The target is a shikimate kinase from a marine sediment metagenome, with the sequence: MVISAFCGTGKSYLCEQSFDLKYIEFECWKYDQSEFPSNYVTDVLSRIGEVDIIFVSTNPMSLNLLIKSGVKVILIYPELQLKDEYLSRYINRCSSYDFIKTLSTYWEIWIRESMANKSCQHVVLTQGQYISDVLSQFIKESK

The starting design, a helical minibinder, has the sequence: SREAEEARRLAQEIHDRKSALEDAALEAKRKGEAELLIEMLHVLAPIDGFEAADRNRNDLAKLKQMRDSLDQLDARIEKHVAEKAAQ

Modelled complex:
Amino acid sequence: MVISAFCGTGKSYLCEQSFDLKYIEFECWKYDQSEFPSNYVTDVLSRIGEVDIIFVSTNPMSLNLLIKSGVKVILIYPELQLKDEYLSRYINRCSSYDFIKTLSTYWEIWIRESMANKSCQHVVLTQGQYISDVLSQFIKESK
Amino acid sequence: SREAEEARRLAQEIHDRKSALEDAALEAKRKGEAELLIEMLHVLAPIDGFEAADRNRNDLAKLKQMRDSLDQLDARIEKHVAEKAAQ
């Protein structure tokens, strides 16, 4: 299962819970930017089937290349109206001011980009939800 | 034109007040005042978007709306400071 999750959806919390699931997270900043996104996507492709969940970046360049490469990606993002709830999440986890301001400035643009995506399955989180609240649904429905 | 002159002056006032508000937002973050910080970000983000879009710079009606938002936020901040001082 390959998941692209919006910032603040609880990816780190899920990774810290006691689940029987194995996972890997691929972060764009760890890759040589002169070869990105090809180097990133090559690594992700090499690990498919090794774990239960692969978390990938929301970065459009890497996401689009993954999709073009035939990877089924699930987009997890919040409802558009949850901006203040997510700003509170970022503040409470002590994110930098620049990060919080960036998310405040581009919130609508980035959520609407996810909403407009026609290439992936969408999971839209409602008030108070995290990835962990919807994960069991995917496991049960994935056969 | 006179309207263009007024728009330029108001845009500069808003820019200067935005800079002061960013300093206040950093302080609110440092103090852990999350609700106040979110209210400040509500005003800051539209101003940043306006300043980034060249076609909006002479929109006097939008500039007046942003000044009104700054004035409302200043009143909110004064109330917050007064409430803290009374504790």

The site on the target is mostly helical. It includes K83, D84, L87, S88 and I91, a loop bearing S95 and S96, and then Y97, I100, K101, S104, T105, Y106 and I109. The binder's first helix meets the region around the loop and Y97, while its second runs past I91, D84 and K101. All structures and binding effects described here are computed, and none is measured. Each trial is compared with the parent, meaning the best design up to that point.

What is your best estimate: does H42->F strengthen, weaken or preserve binding? It weakens it greatly, by this estimate. In the parent, H42 on the binder's second helix forms a hydrogen bond with the target's D84. With phenylalanine there, the binder cannot be placed reliably on the target. The new ring has no hydrogen-bonding group, and probably makes a poor neighbour for a charged carboxylate. H42 stays.

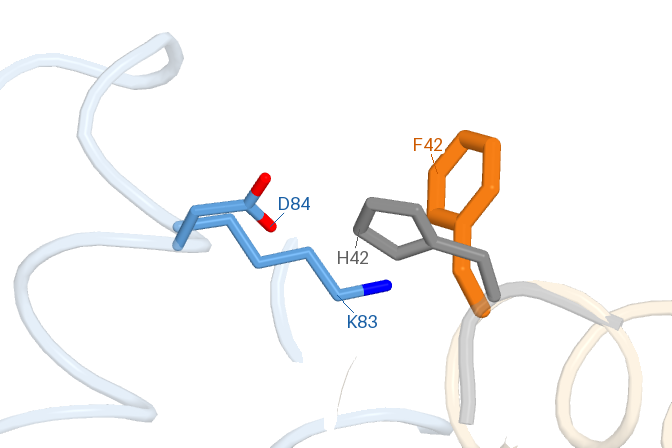
H42->F near the target's K83 and D84, with the variant laid onto the parent's pose, the old side chain in grey, the new one in orange and target residues in blue. In every panel, a dashed line is a polar contact in that particular model; only those that persist from model to model count as bonds in the text.

Is predicted binding enhanced in the L26->K variant? Yes, enhanced. Leucine at this first-helix position lies against the target's Y97, and lysine does too, while the binder's E22 gains a contact with the same tyrosine. Lysine may suit the spot because its hydrocarbon stem can cover a ring while its charged tip stays in water. K26 is carried forward.

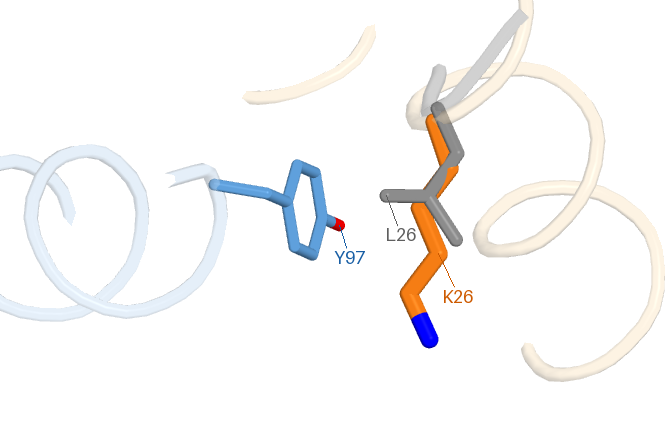
L26->K beside the target's Y97.

How do E22->S and L37->W together alter the modelled interaction? It is greatly diminished. Serine on the first helix keeps E22's hydrogen bond and packing with the target's Y97, but loses the salt bridge to K101. Tryptophan on the second helix extends L37's contact with I91 to the target's C94 and I100. The binder shifts: its L41 and H42 reach I91 and L41 meets Y97, but its A25 and K29 leave Y97, and K29 also leaves S96. Either the lost charge pair or the added bulk could be responsible, and neither mutation is kept.

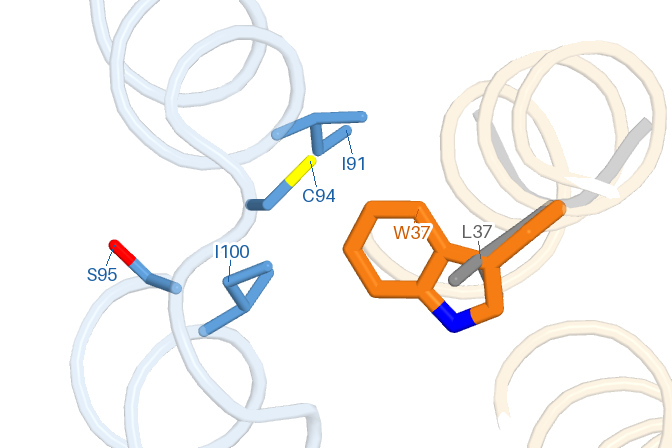
L37->W among the target's I91, C94, S95 and I100, with the parent laid onto the new pose.

Is complex formation predicted to be favoured or disfavoured by A34->G? Neither; it is about the same. The methyl group of A34, on the second helix, rests against the target's I91, whereas glycine only grazes it. This small hydrophobic contact seems to contribute little. The parent keeps its alanine.

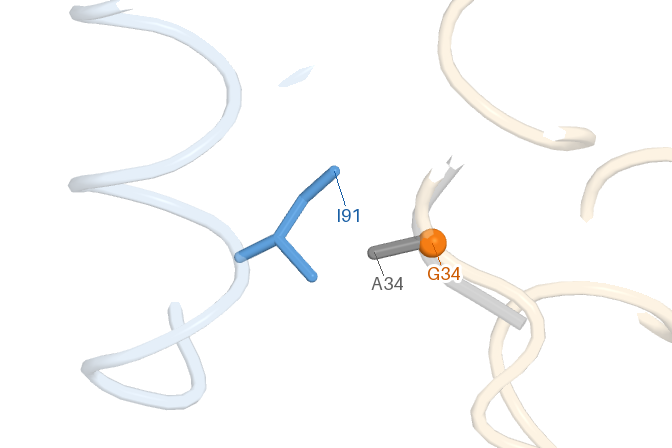
A34->G next to the target's I91.

Does L41->I make this a better binder in the prediction? No, it is much the same. Leucine, on the second helix, leans against the target's K101 and S104, and isoleucine meets Y97 and I100 instead. The two have the same size and oily character but branch differently, so one set of contacts may simply stand in for the other. L41 is retained.

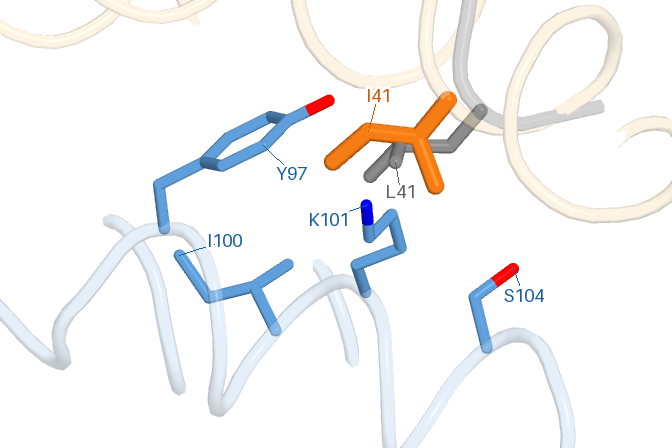
L41->I with the target's Y97, I100, K101 and S104.

Would you estimate that E22->F strengthens, weakens or preserves binding? It weakens it sharply, by this estimate. The binder's E22 lies against the target's Y97 and K101, making a hydrogen bond to the first and a salt bridge to the second. The phenylalanine variant has no dependable bound arrangement. Its side chain can form neither polar link, which suggests, in keeping with the serine-containing variant, that the negative charge matters here. The mutation is dropped.

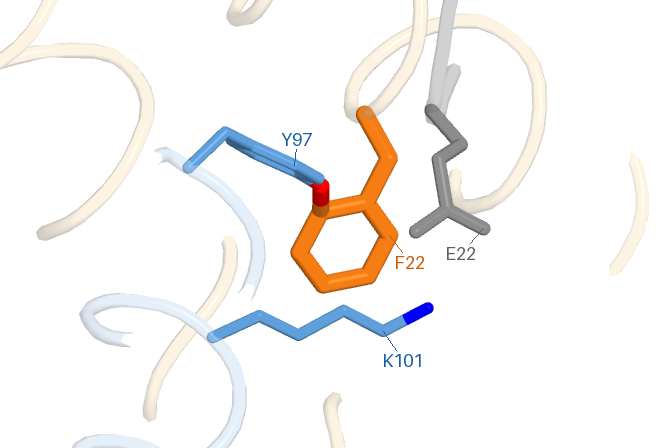
E22->F near the target's Y97 and K101.

Is modelled binding enhanced by combining L37->Q with L44->K? No, it is much diminished. Both positions are on the second helix, where the parent's L37 sits against the target's I91 and its L44 just brushes Y97. Once both are changed, the position of the binder becomes uncertain. Glutamine brings a polar amide to a hydrophobic contact, and lysine adds positive charge in the general area of the target's K101. Either could be costly, and this trial cannot separate them. Both leucines remain.

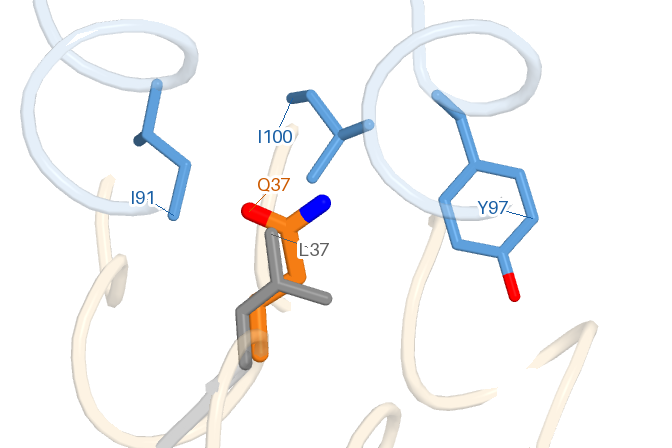
L37->Q near the target's I91, Y97 and I100, with the variant laid onto the parent's pose.

What does L37->I do to the predicted interaction? It diminishes it greatly. Isoleucine touches the target's I91 just as leucine does, so the contacts do not explain the loss. Isoleucine branches closer to the backbone, which can alter its fit and suits a helix less well. Together with the tryptophan and glutamine variants, this hints that position 37 needs leucine's particular shape, although only this trial changes it alone. L37 stays.

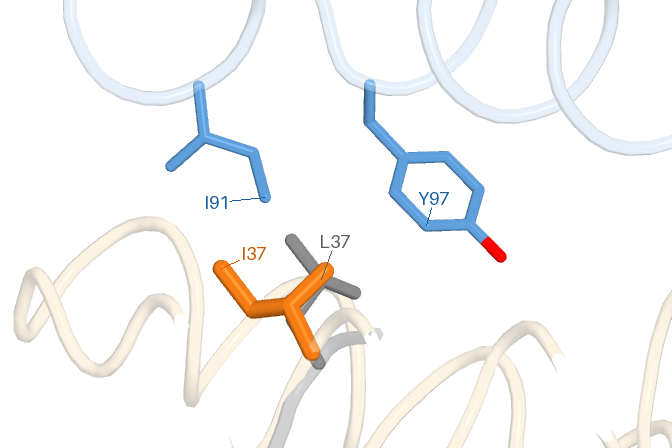
L37->I beside the target's I91 and Y97.

Does the model favour or disfavour complex formation with K29->W? Neither, to any real extent. From the first helix, K29 forms a hydrogen bond to the backbone of the target's S95 and lies along S96, Y97 and I100. Tryptophan, whose ring nitrogen can also donate a hydrogen bond, keeps all of this except the I100 contact. A positive charge therefore seems unnecessary here. With nothing gained, the parent keeps K29.

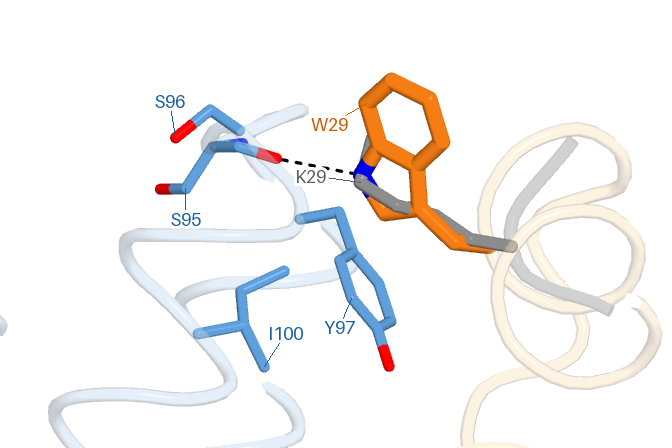
K29->W with the target's S95, S96, Y97 and I100.

Is the design expected to be a better binder with D48->W? No, a far worse one. D48, on the second helix, makes a salt bridge with the target's K101, and the tryptophan variant yields no trustworthy placement. The mutation both removes a charge and puts a large ring system into a polar setting. Crowding is a plausible cause, though the trial does not distinguish it from the loss of charge. The mutation is not kept.

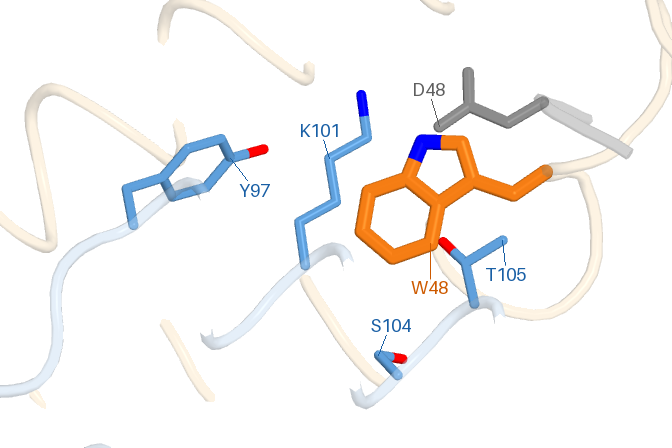
D48->W near the target's Y97, K101, S104 and T105, with the variant laid onto the parent's pose.

By your estimate, do Q12->R and E78->A together strengthen, weaken or preserve binding? They preserve it, by this estimate. Position 12 is on the binder's first helix and position 78 on its third, and neither touches the target consistently, before or after. The pair makes the binder more positive, but apparently too far from the site to matter. The parent is unchanged.

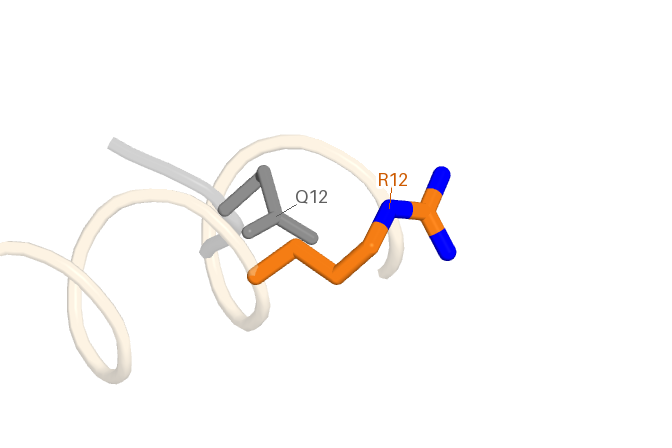
Q12->R, with no target residue close enough to be drawn.

Does the E22->D variant show enhanced binding in the prediction? Yes, it does. Aspartate keeps the hydrogen bond and packing with the target's Y97 and the salt bridge with K101, although it no longer lies against that lysine. No added contact explains the gain. The shorter chain may hold the carboxylate in place with less flexibility to give up, while retaining the charge that serine and phenylalanine lack. D22 joins K26 in the parent.

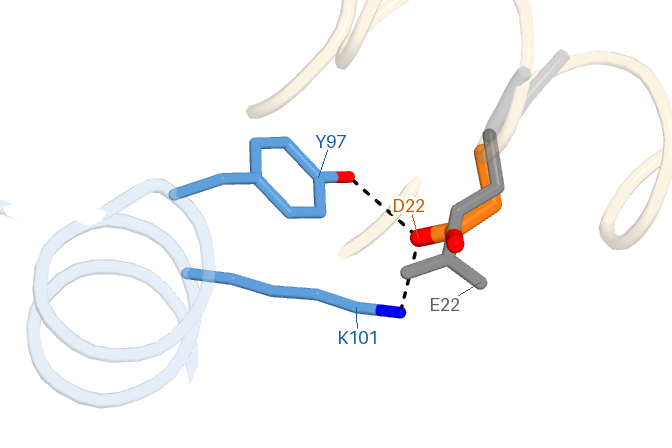
E22->D with the target's Y97 and K101.

How does K29->A change the computed interaction? The interaction is diminished. Alanine loses the hydrogen bond to the target's S95 backbone and the contacts with S96, Y97 and I100. Elsewhere the binder's L37, A45 and D48 gain contacts with the target's Y97, S104 and K101 respectively, but these evidently do not compensate. Since tryptophan is tolerated, position 29 probably needs a side chain long enough to reach the loop and donate a hydrogen bond. K29 remains.

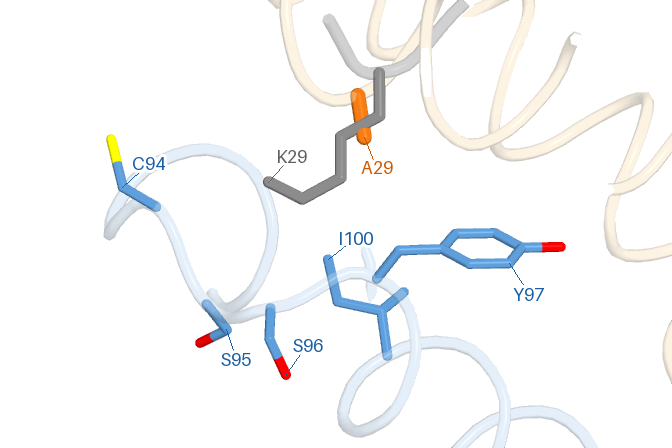
K29->A near the target's C94, S95, S96, Y97 and I100.

Is predicted complex formation favoured or disfavoured by H42->N together with D48->Q? Favoured. Asparagine preserves the hydrogen bond that histidine makes to the target's D84, something phenylalanine cannot do. Glutamine gives up the salt bridge with the target's K101 and only skims K101 and T105. That charge pair is thus dispensable in this setting, so the trouble with tryptophan at 48 is more likely its bulk or nonpolar surface. Neither mutation can be credited alone, and both are carried forward.

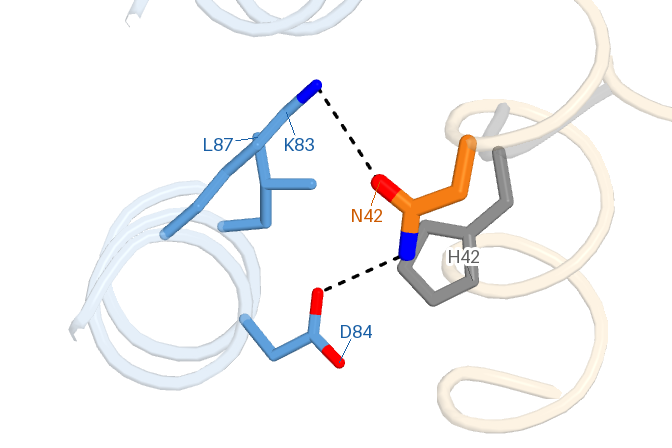
H42->N beside the target's K83, D84 and L87.

Does G49->L give a better binder, as modelled? Yes, it does. Glycine at this second-helix position makes no lasting contact with the target, whereas leucine settles against T105, Y106 and I109. The gain probably comes from covering this largely hydrophobic patch, and leucine may also steady the helix, which glycine tends to loosen. L49 becomes part of the parent.

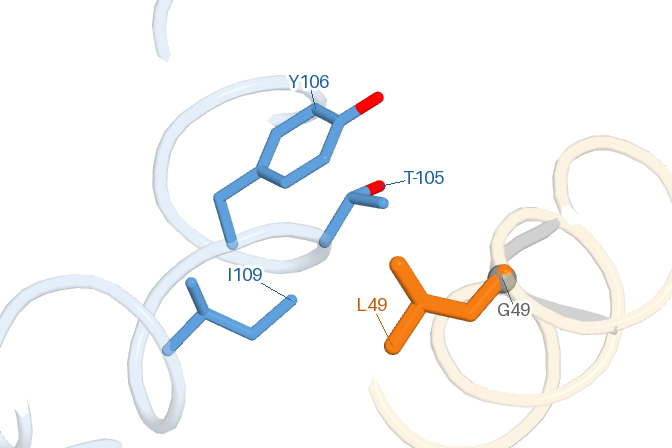
G49->L with the target's T105, Y106 and I109.

What would you estimate for A25->R with A45->K: is binding strengthened, weakened or preserved? Greatly weakened, by this estimate. In the parent, A25 on the first helix sits against the target's Y97, and A45 on the second lightly touches K83, S104 and T105. The variant has no convincing bound position. Long, positive side chains may be too big for these spaces and may be repelled by the target's lysines, but the share of each mutation is unknown. Both alanines stay.

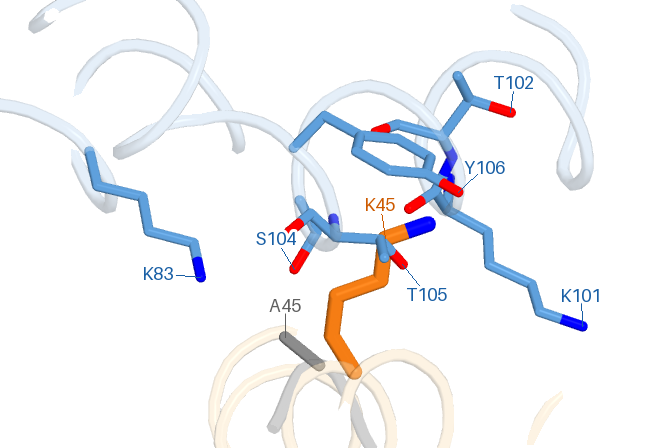
A45->K near the target's K83, K101, S104 and T105, with the variant laid onto the parent's pose.

Is computed binding enhanced by L49->I? No, it is essentially unaltered. Isoleucine still meets the target's T105 and Y106, though it loses leucine's contact with I109. Covering the threonine and tyrosine with a hydrophobic side chain appears to be enough, and the exact branching seems less important than at position 37. The parent keeps L49.

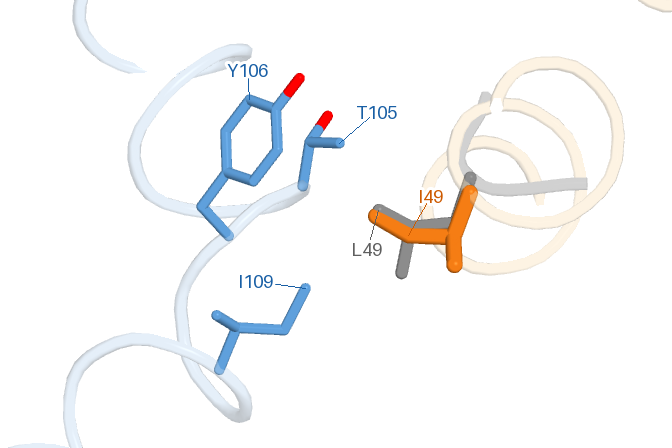
L49->I beside the target's T105, Y106 and I109.

What effect does K29->Y have on the predicted interaction? It leaves it about the same. Tyrosine reproduces lysine's hydrogen bond to the target's S95 backbone and its contacts with S96, Y97 and I100. Meanwhile the binder's L41 gains a contact with S104 and its D22 loses its packing against Y97. Lysine, tryptophan and tyrosine all offer reach and a hydrogen-bond donor, which may be why they behave alike and alanine does not. K29 is retained.

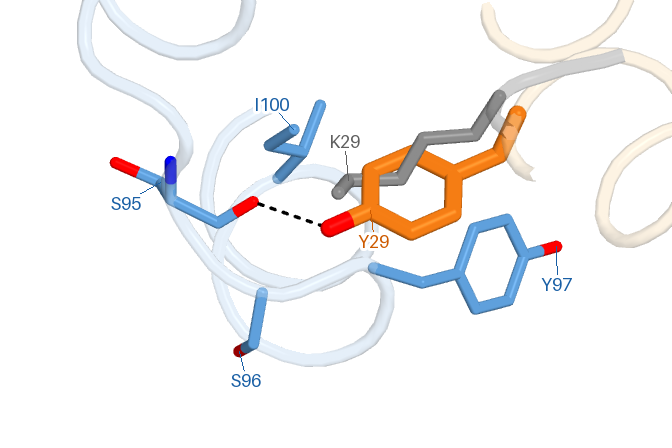
K29->Y with the target's S95, S96, Y97 and I100.

Is complex formation expected to be favoured or disfavoured by A34->Q? Neither; it is largely unaffected. Glutamine keeps alanine's contact with the target's I91 and also reaches S88, forming a hydrogen bond. That bond may merely replace ones otherwise made with water. As glycine is also neutral, position 34 looks permissive. A34 stays.

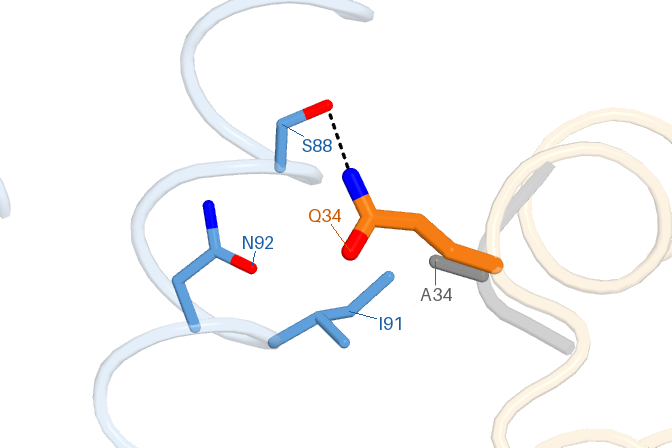
A34->Q near the target's S88, I91 and N92.

The best design overall carries E22->D, L26->K, H42->N, D48->Q and G49->L. It is predicted to bind far better than the starting design, and its interface is modelled with confidence. Its sequence is: SREAEEARRLAQEIHDRKSALDDAAKEAKRKGEAELLIEMLNVLAPIQLFEAADRNRNDLAKLKQMRDSLDQLDARIEKHVAEKAAQ

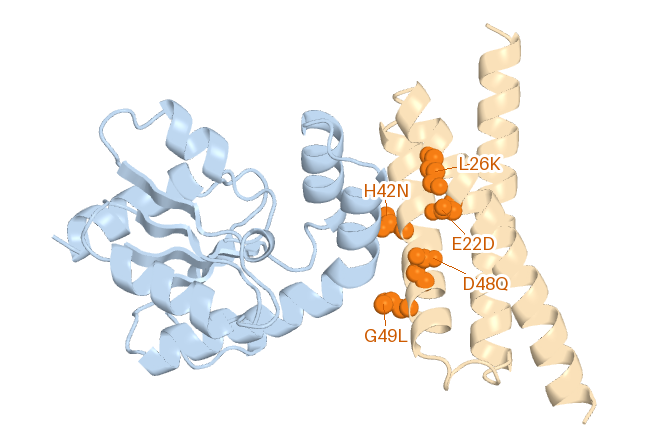
The whole final complex, with the target in pale blue, the binder in pale orange and the side chains that differ from the start as orange spheres.

On the binder's first helix, the predictions favour a short acidic side chain at 22, linking the target's Y97 and K101, with lysine at 26 and alanine at 25 against the same tyrosine. At 29 they favour a long hydrogen-bond donor that reaches the target's S95 backbone, whether lysine, tyrosine or tryptophan.

On the second helix, they favour leucine at 37 against the target's I91, alongside the binder's I38, which is never varied. Position 41 accepts leucine or isoleucine, and either of these at 49 covers the target's T105 and Y106. Asparagine at 42, which bonds to the target's K83 and D84 in the final model, is favoured as a pair with glutamine at 48, beside K101. Position 34 is flexible in its requirements.

The predictions argue against replacing the polar residues at 22, 42 or 48 with large hydrophobic rings, shortening 29 to alanine, disturbing L37, or putting long positive side chains at 25 and 45 together. Even a conservative swap or an extra hydrogen bond needs checking, since similar contacts can accompany very different predicted binding.